# A helical minibinder against a small terminase subunit

The surface this binder covers on the small terminase subunit from Bacillota is almost entirely helical. One part lies near the target's N-terminus, where leucines, a glycine and a tryptophan sit among polar and charged side chains. The other lies on a later helix that exposes a phenylalanine and an isoleucine. The binder, 64 residues long, lays two helices and their connecting loop across both parts.

All structures here are predicted, and every effect on binding is a computational judgment of the modelled interface, not a measurement.

Target sequence: MATGRYQKWLEDENLLLLQGWKRNGLTDEQIAKNIGIAPRTLENWKKNHIQIMRALKVGKEQANFIVENALFKKATQGNTTAIIFWLKNNWRDKYADIHASKLEENLTKAQIEKAKSEIKRTEAQIKLMSGTDDEVEDKVSKLLDKIDDTVKGDDEHDK

Starting binder: MSEEDMTLEDAKKLLIEAYAAEEKAFEAYKANPDSDEALEELFKLRKISMKASQIYVEKYKEEN

Backbone model:
């Protein structure tokens, strides 16, 4: 019975691999698969060997730091998807049941036109509040163009 | 050197180096989290480390 496989994973080089996989977002199950052990074996190693547990914990903390700060920055720059994700996960009491976008579910042509109207209405409100009309209008115009390209791309999928 | 000619030990060294560079980039990003350049460098190095990881895992499975 091969009971000594954990010892090489206590070496600094191999701890760096464990930490790096976790930092890249791999689950413990995926890491166990990478090194050819059962997930329960990895869980036992974490319980019995603080060096392994710490490497995985530090990697997870590093990954969380990256995502939270990158998501927060995107949210503060006005990215709607990032705003919704941040609110649903960090202000759950108020936003947990809000879907990411009703406009992305089963959109029809009518729903797309409604979404365009709402974007234009929001643009006007921002113009009244900000006074940076050209920059806001350009940003909204680019978003509307991307929506149109997505719809046309689906219809014009020919060589 | 092609991926087919690489030994497991070679692939391990590359992955260790890639993760060491990524760790250094993470510390730079942590020290300046508002820097788009630091975040871009970190993700560039992550792409490299993920490729190096794929190579290492394939070689590891071949020997085990």
């Amino acid at each position: 019975m091969a009971t000594g496989r954990y010892q090489k994973w206590l070496e600094d080089e191999n701890l760096l691999l464990l930490q790096g996989w976790k930092r890249n977002g791999l689950t413990d199950e995926q890491i166990a698969k990478n090194i050819g052990i059962a997930p329960r074996t990895l869980e036992n190693w974490k319980k019995n060997h603080i060096q392994i547990m710490r490497a995985l914990k530090v990697g997870k903390e590093q990954a969380n730091f990256i995502v939270e700060n990158a998501l927060f920055k995107k949210a503060t720059q006005g990215n709607t998807t990032a705003i919704i994700f941040w609110l649903k996960n960090n202000w759950r009491d108020k936003y947990a049941d809000i879907h990411a976008s009703k406009l992305e579910e089963n959109l029809t042509k009518a729903q797309i036109e409604k979404a365009k109207s709402e974007i234009k209405r929001t643009e006007a409100q921002i113009k009244l509040m900000s006074g940076t009309d050209d920059e806001v209008e350009d940003k909204v115009s680019k978003l509307l163009d991307k929506i149109d390209d997505t719809v046309k791309g689906d219809d014009e999928h020919d060589k | 050197m092609s991926e087919e000619d690489m030994t497991l030990e070679d692939a391990k060294k590359l992955l260790i180096e890639a993760y060491a560079a990524e760790e250094k980039a993470f510390e730079a990003y942590k020290a300046n989290p508002d820097s788009d350049e630091a975040l871009e460098e970190l993700f560039k190095l992550r792409k490299i480390s993920m490729k190096a990881s794929q190579i290492y895992v394939e070689k590891y499975k071949e020997e085990n």

Each step mutates the current lead, the best design so far, and is compared with it. Residues belong to the binder unless identified as the target's.

## Step 1: Lys30→Pro and Leu39→Phe

The calculation disfavors Lys30→Pro combined with Leu39→Phe, so the starting design remains the lead. Lys30, in helix 1, rests against target Phe65, while Leu39, in helix 2, only grazes target Ile66. The variant cannot be placed reliably on the target. Proline may distort the helix, or the larger ring may crowd its neighbors, but the two effects cannot be separated.

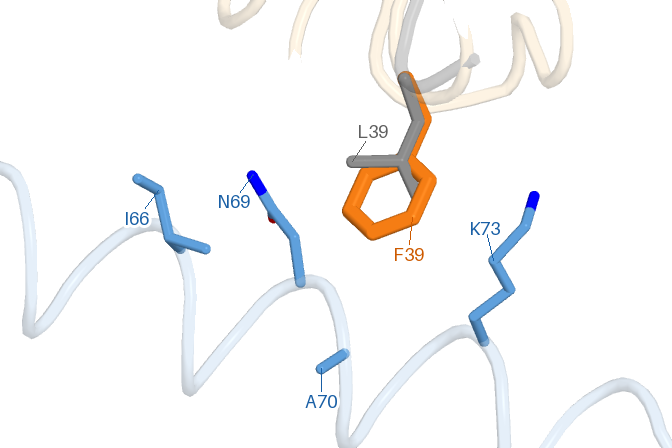
Leu39→Phe near target Ile66, Asn69, Ala70 and Lys73, with the old side chain gray, the new one orange and target residues blue. These views use one predicted model apiece and draw its polar contacts as dashes; the text goes by what most predictions agree on, which may be fewer bonds.

## Step 2: Asp34→Pro and Ser53→Pro

Asp34→Pro together with Ser53→Pro is strongly disfavored, and both are dropped. In the lead, the loop backbone at Asp34 hydrogen-bonds to target Lys73, and Ser53 in helix 2 bonds to target Trp21. The variant's binding arrangement is uncertain. Proline lacks both a backbone NH and a hydroxyl and tends to break helices, so either mutation could be responsible.

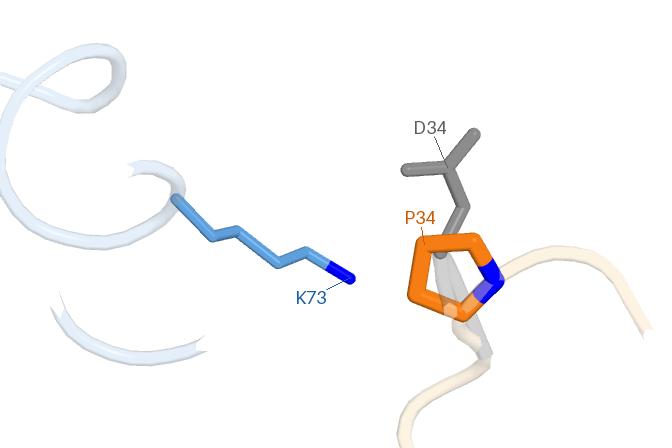
Asp34→Pro near target Lys73, with the variant overlaid on the earlier design's pose.

## Step 3: Tyr19→Phe

Tyr19→Phe is favored by the calculation and enters the lead. Tyr19, in helix 1, covers target Leu16, Leu17, Gly20 and Trp21, with hydrogen bonds to target Asn24 and the Trp21 backbone. Phenylalanine gives up those bonds and the Leu16 contact, but retains the remaining packing and a backbone bond to target Arg23. Meanwhile, Arg46 gains a bond to target Asn24. This largely nonpolar site seems to suit an aromatic ring without a hydroxyl, which is costly to remove from water.

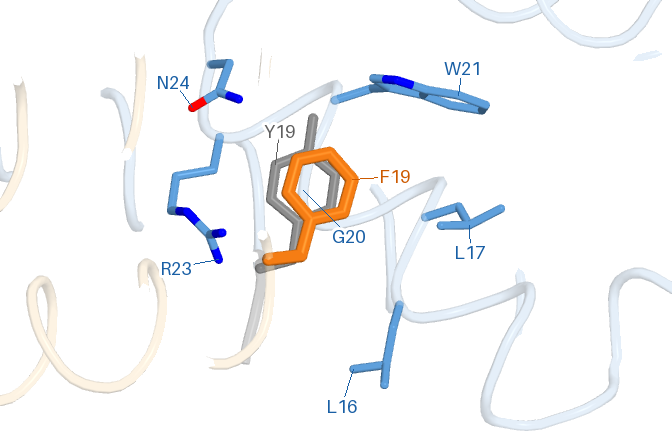
Tyr19→Phe among target Leu16, Leu17, Gly20, Trp21, Arg23 and Asn24.

## Step 4: Lys30→Asp

The calculation strongly disfavors Lys30→Asp, and lysine stays. Either residue touches target Phe65 from helix 1. Elsewhere, Glu23 loses its hydrogen bond to target Gln19, Arg46 bonds to the backbone of target Asn24 instead of its side chain, and Tyr60 reaches target Trp9. These changes hardly explain so large a penalty. A short carboxylate is plausibly a poorer neighbor for an aromatic ring than lysine's long, positively tipped chain.

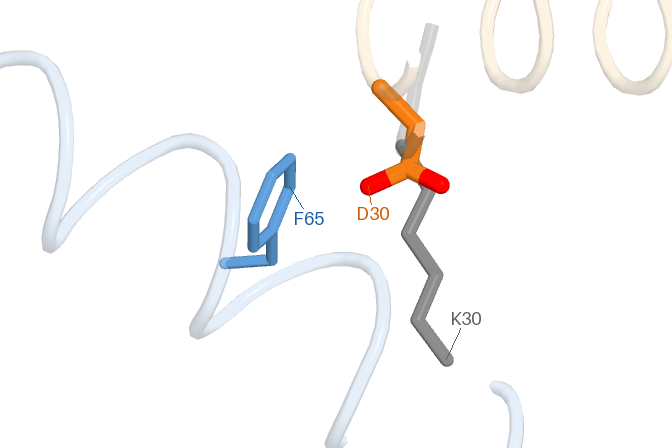
Lys30→Asp beside target Phe65.

## Step 5: Phe26→Glu

Phe26→Glu is disfavored and is not kept. From helix 1, Phe26 lies against target Gln62, Phe65 and Ile66. Glutamate no longer reaches Phe65, and the binder moves: Tyr29 leaves target Ile66, Glu22 loses its packing with target Arg23, and Glu23 its bond to target Gln19. The ring probably anchors this end of the interface in a way a charged chain cannot.

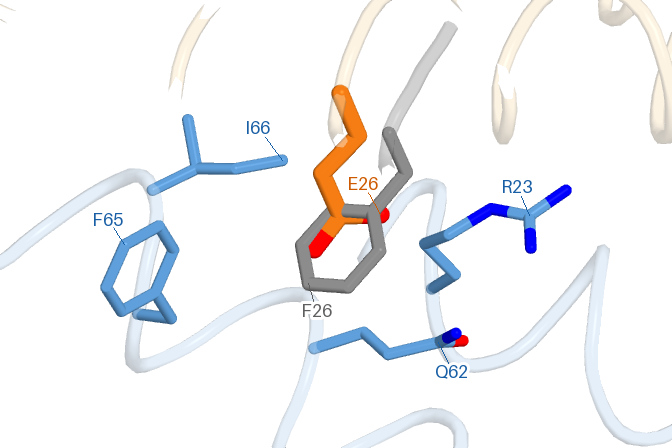
Phe26→Glu with target Arg23, Gln62, Phe65 and Ile66.

## Step 6: Tyr56→Val

With Tyr56→Val, the calculation strongly disfavors the variant, leaving the lead unchanged. Tyr56 extends from helix 2 to target Leu17 and Trp21, whereas valine makes no lasting contact. Being hydrophobic is apparently insufficient here, since the side chain also needs the reach to cover this patch.

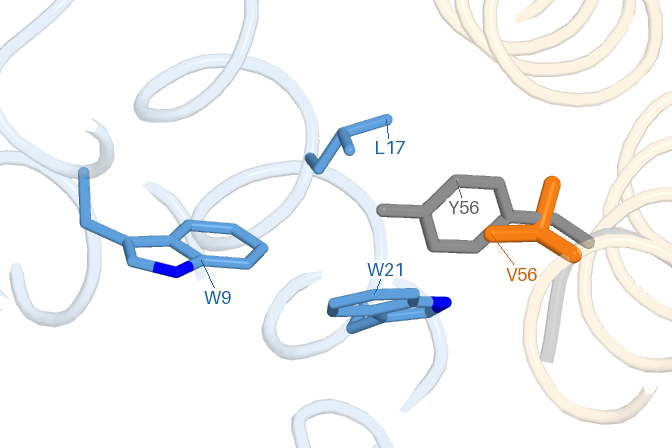
Tyr56→Val near target Trp9, Leu17 and Trp21.

## Step 7: Met50→Asn

Met50→Asn is neutral in the calculation, so methionine is retained. This helix 2 residue only brushes target Asn24 and Leu26, and asparagine replaces that with a hydrogen bond to Asn24. The new bond may merely compensate for bonds the amide would otherwise make with water.

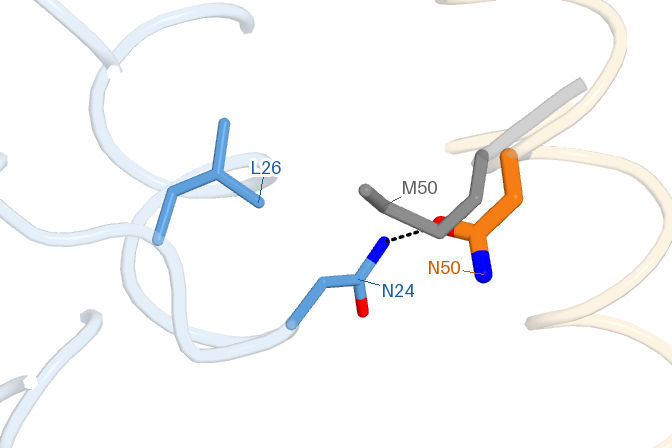
Met50→Asn beside target Asn24 and Leu26.

## Step 8: Leu15→Phe

Leu15→Phe is heavily disfavored and is discarded. Both side chains contact target Leu17 and Trp21 from helix 1. With the larger ring, however, Phe19 and Arg46 lose their backbone-mediated hydrogen bonds with target Arg23, and Arg46 picks up the backbone of target Asn24. The extra bulk may prevent nearby residues from seating properly.

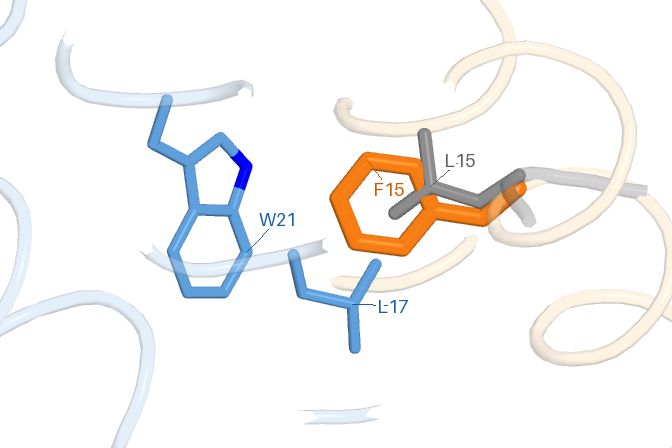
Leu15→Phe against target Leu17 and Trp21.

## Step 9: Phe19→Leu

The calculation disfavors Phe19→Leu by a wide margin, and phenylalanine stays. Leucine preserves the contacts with target Leu17 and Gly20 and the backbone bond to target Arg23, but falls short of target Trp21. Ser53 now nestles against that tryptophan without making up the loss. Tyrosine and phenylalanine both reach Trp21, which suggests that position 19 needs an aromatic ring.

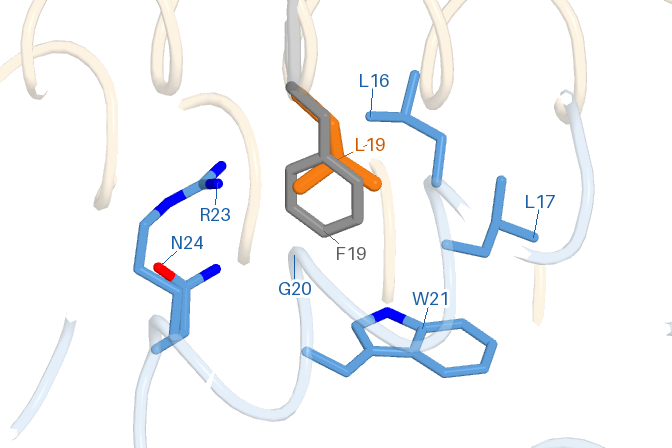
Phe19→Leu among target Leu16, Leu17, Gly20, Trp21, Arg23 and Asn24.

## Step 10: Lys12→His

The calculation favors Lys12→His, which joins Phe19 in the lead. Lys12, early in helix 1, forms a salt bridge with target Glu13 and a hydrogen bond with target Asn14. Histidine keeps only the hydrogen bond. Phe19 gains contact with target Leu16 while losing its backbone bond to target Arg23, and Glu22 bonds to target Asn24. The salt bridge is evidently dispensable, and the compact ring may let the helix settle more comfortably.

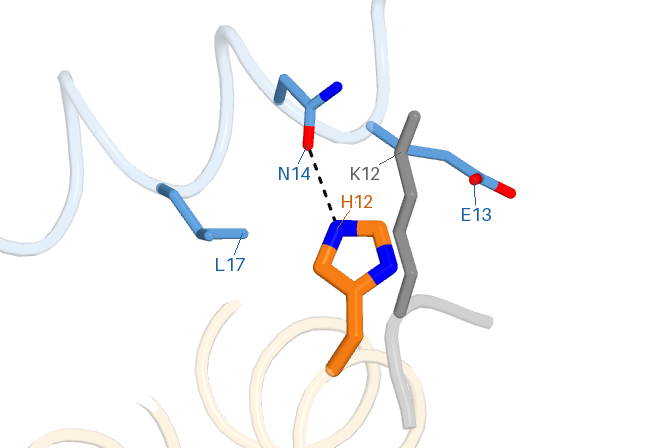
Lys12→His near target Glu13, Asn14 and Leu17.

## Step 11: Pro33→Val and Val57→Asn

Pro33→Val paired with Val57→Asn is neither favored nor disfavored, and neither is carried forward. In the loop, valine keeps proline's contact with target Phe65 and adds target Asn69. In helix 2, asparagine still lies against target Asn34 and now hydrogen-bonds to it. Glu22 loses its bond to target Asn24. These peripheral positions may be tolerant, or gains and losses may cancel.

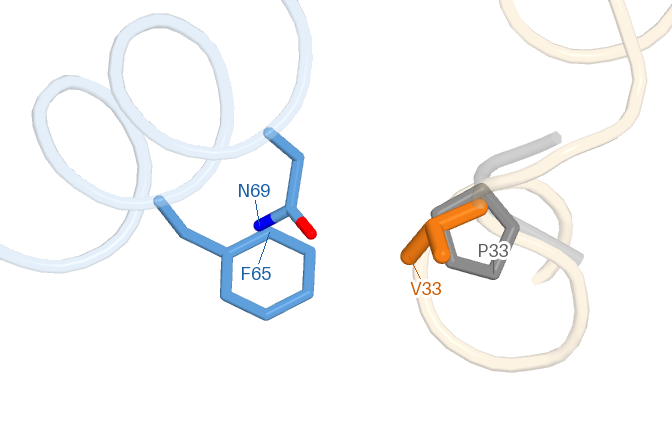
Pro33→Val beside target Phe65 and Asn69.

## Step 12: Phe43→Lys

The calculation is indifferent to Phe43→Lys, and the lead stands. Phe43 leans on target Ile66 from helix 2, while lysine finds no consistent partner. The ring's contribution seems small, perhaps because Phe26, Tyr29 and Leu42 also cover that isoleucine.

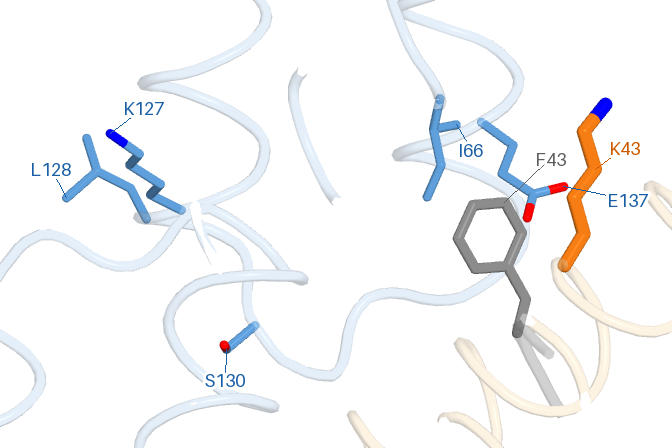
Phe43→Lys with target Ile66, Lys127, Leu128, Ser130 and Glu137.

## Step 13: Glu27→Asp

Glu27→Asp makes no appreciable difference to the calculation and is not adopted. Glu27, in helix 1, just skims target Gln62, and the shorter aspartate loses even that. Although the binder repositions, so marginal a contact probably has little to contribute.

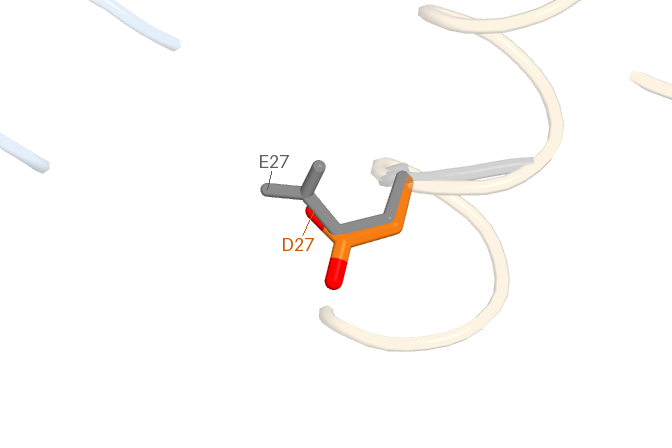
Glu27→Asp, with the old binder overlaid on the new pose and no target residue near enough to draw.

## Step 14: Ile16→Val and Arg46→Lys

Ile16→Val together with Arg46→Lys is favored, and both pass into the lead. Valine, in helix 1, maintains isoleucine's contact with target Glu13. Lysine, in helix 2, maintains arginine's hydrogen bonds to target Asn24 and the Arg23 backbone, though it loses packing with Asn24 and brings its charge close to that of Arg23.

Around them, Phe19 regains its backbone bond to target Arg23 and Ser49 bonds to target Asn24. Glu22 and Met50 lose their contacts with Asn24, and Glu23 its salt bridge with Arg23. This mixed exchange does not clearly explain the gain, and neither mutation can be credited alone.

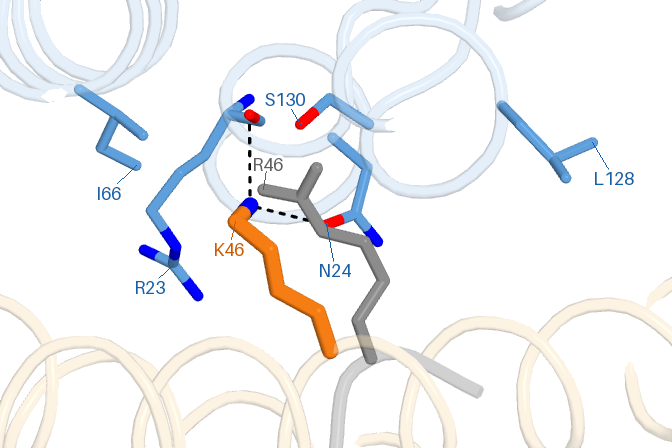
Arg46→Lys with target Arg23, Asn24, Ile66, Leu128 and Ser130.

## Step 15: Phe26→Arg

Phe26→Arg is sharply disfavored by the calculation, so the ring remains. Like glutamate, arginine touches target Gln62 and Ile66 but misses Phe65. Tyr29 also comes away from target Phe65 and Ile66, and Glu23 from target Gln19. Renewed contacts from Glu22 and Met50 to target Asn24 do not compensate. Since both charges fare poorly, the likely cause is the loss of the nonpolar ring.

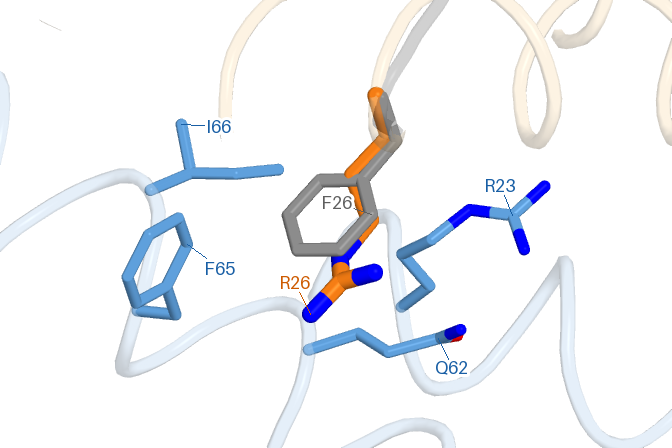
Phe26→Arg with target Arg23, Gln62, Phe65 and Ile66, the old binder overlaid on the new pose.

## Step 16: Leu42→Asn

Leu42→Asn comes out about even in the calculation, and leucine is kept. In helix 2, Leu42 sits against target Ile66, which asparagine scarcely reaches. As the binder adjusts its position, target Asn24 exchanges Lys46 and Ser49 for Glu22 and Met50 as partners. Like Phe43, Leu42 appears to be a secondary contact.

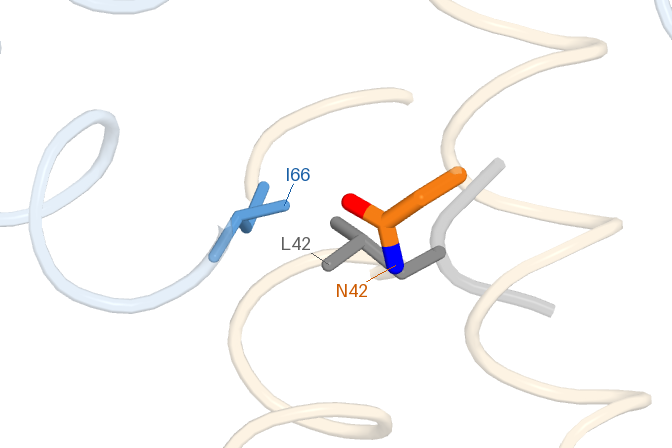
Leu42→Asn beside target Ile66.

## Step 17: Glu22→Gln and Lys61→Asn

The calculation shows no preference over Glu22→Gln with Lys61→Asn, so the lead is unchanged. In helix 1, glutamine still lies along target Arg23 but replaces the salt bridge with hydrogen bonds to target Arg23 and Asn24. Near the end of helix 2, asparagine loses lysine's faint contact with target Lys33.

Glu23 takes over the salt bridge, Lys46 moves from target Arg23 to lie against Asn24, and Phe43 leaves target Ile66. This polar network seems able to swap partners at little cost.

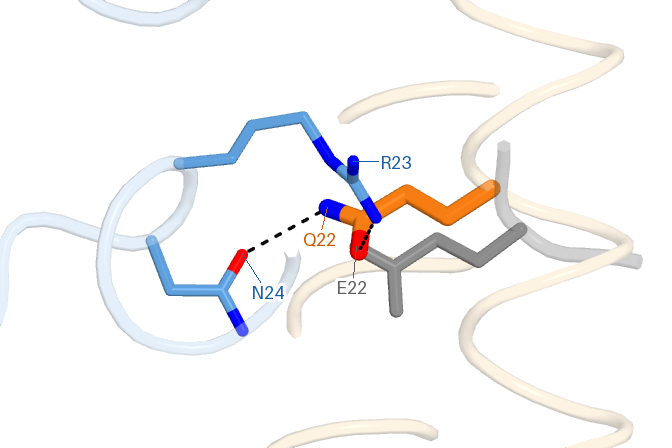
Glu22→Gln beside target Arg23 and Asn24.

## Step 18: Asp34→Asn

Asp34→Asn is a neutral change in the calculation and is not taken up. The loop's backbone hydrogen bond to target Lys73 fades to a glancing contact. That bond seems to matter little, perhaps because Asp36 also engages this lysine through a salt bridge.

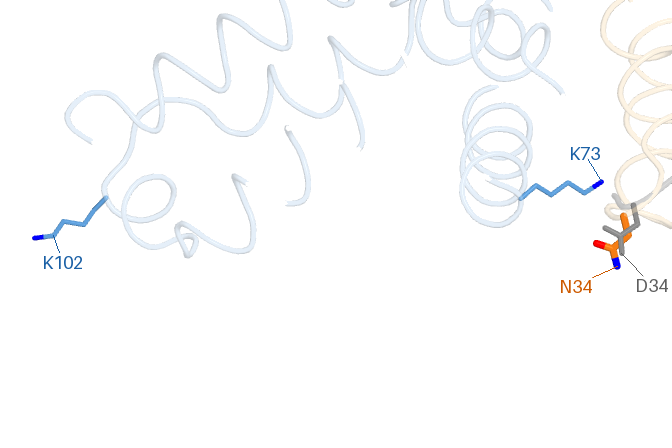
Asp34→Asn with target Lys73 and Lys102.

## Step 19: Ala20→Ser and Glu23→Met

Ala20→Ser combined with Glu23→Met leaves the calculated outcome essentially unchanged, and the lead is retained. Both lie in helix 1. Position 20 remains at the fringe of target Leu16, while methionine trades glutamate's hydrogen bond with target Gln19 for packing against Leu16. The binder shifts, bringing Tyr29 and Leu39 to target Ala70, and Glu22 replaces Ser49 in bonding to target Asn24. The new nonpolar contacts may roughly offset what is lost.

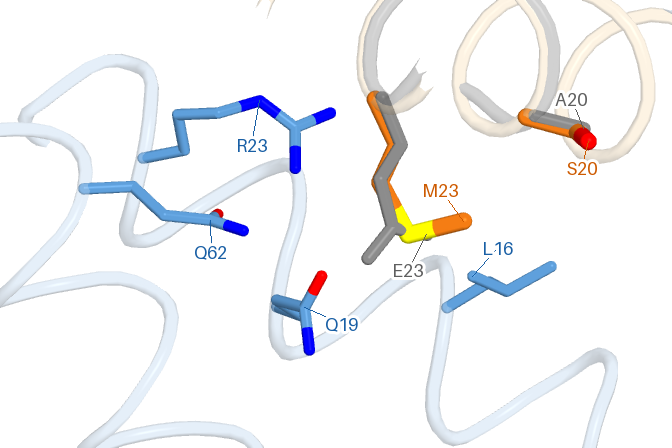
Glu23→Met and Ala20→Ser with target Leu16, Gln19, Arg23 and Gln62, the old binder overlaid on the new pose.

## The resulting design

The best design overall is the lead from step 14, carrying Lys12→His, Ile16→Val, Tyr19→Phe and Arg46→Lys. The calculation strongly favors it over the start and predicts its interface with confidence.

Final binder: MSEEDMTLEDAHKLLVEAFAAEEKAFEAYKANPDSDEALEELFKLKKISMKASQIYVEKYKEEN

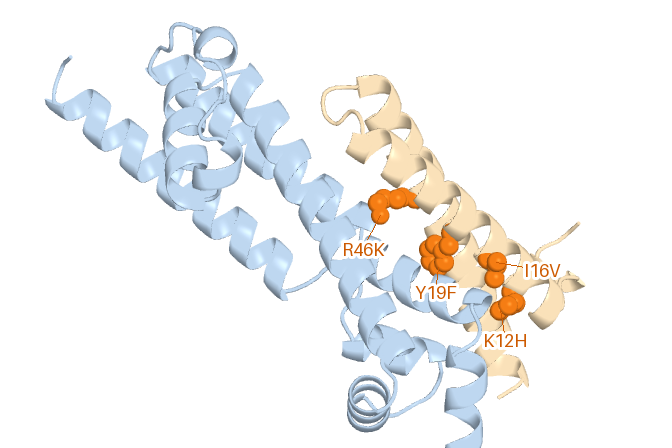
The final complex, with the target pale blue, the binder pale orange and side chains that differ from the start as orange spheres.

## What this target wants from a binder

The predictions favor well-fitted cover of two hydrophobic patches. At target Leu17, Gly20 and Trp21, they prefer phenylalanine at binder position 19 over tyrosine or leucine, flanked by leucine at 15 and a long aromatic side chain at 56. At target Phe65 and Ile66, they prefer phenylalanine at 26, with Tyr29 alongside and lysine rather than aspartate at 30.

Among the polar contacts, they favor histidine at 12 near target Asn14, and lysine at 46 near target Arg23 and Asn24, the latter tested only together with valine at 16. Other polar and peripheral positions are more forgiving, and simply adding a hydrogen bond brings no predicted gain.

The calculations argue against shrinking the rings at 19 and 56, adding bulk at 15, or placing charge at 26. They also suggest caution with proline in the helices, although it appears only in paired mutations.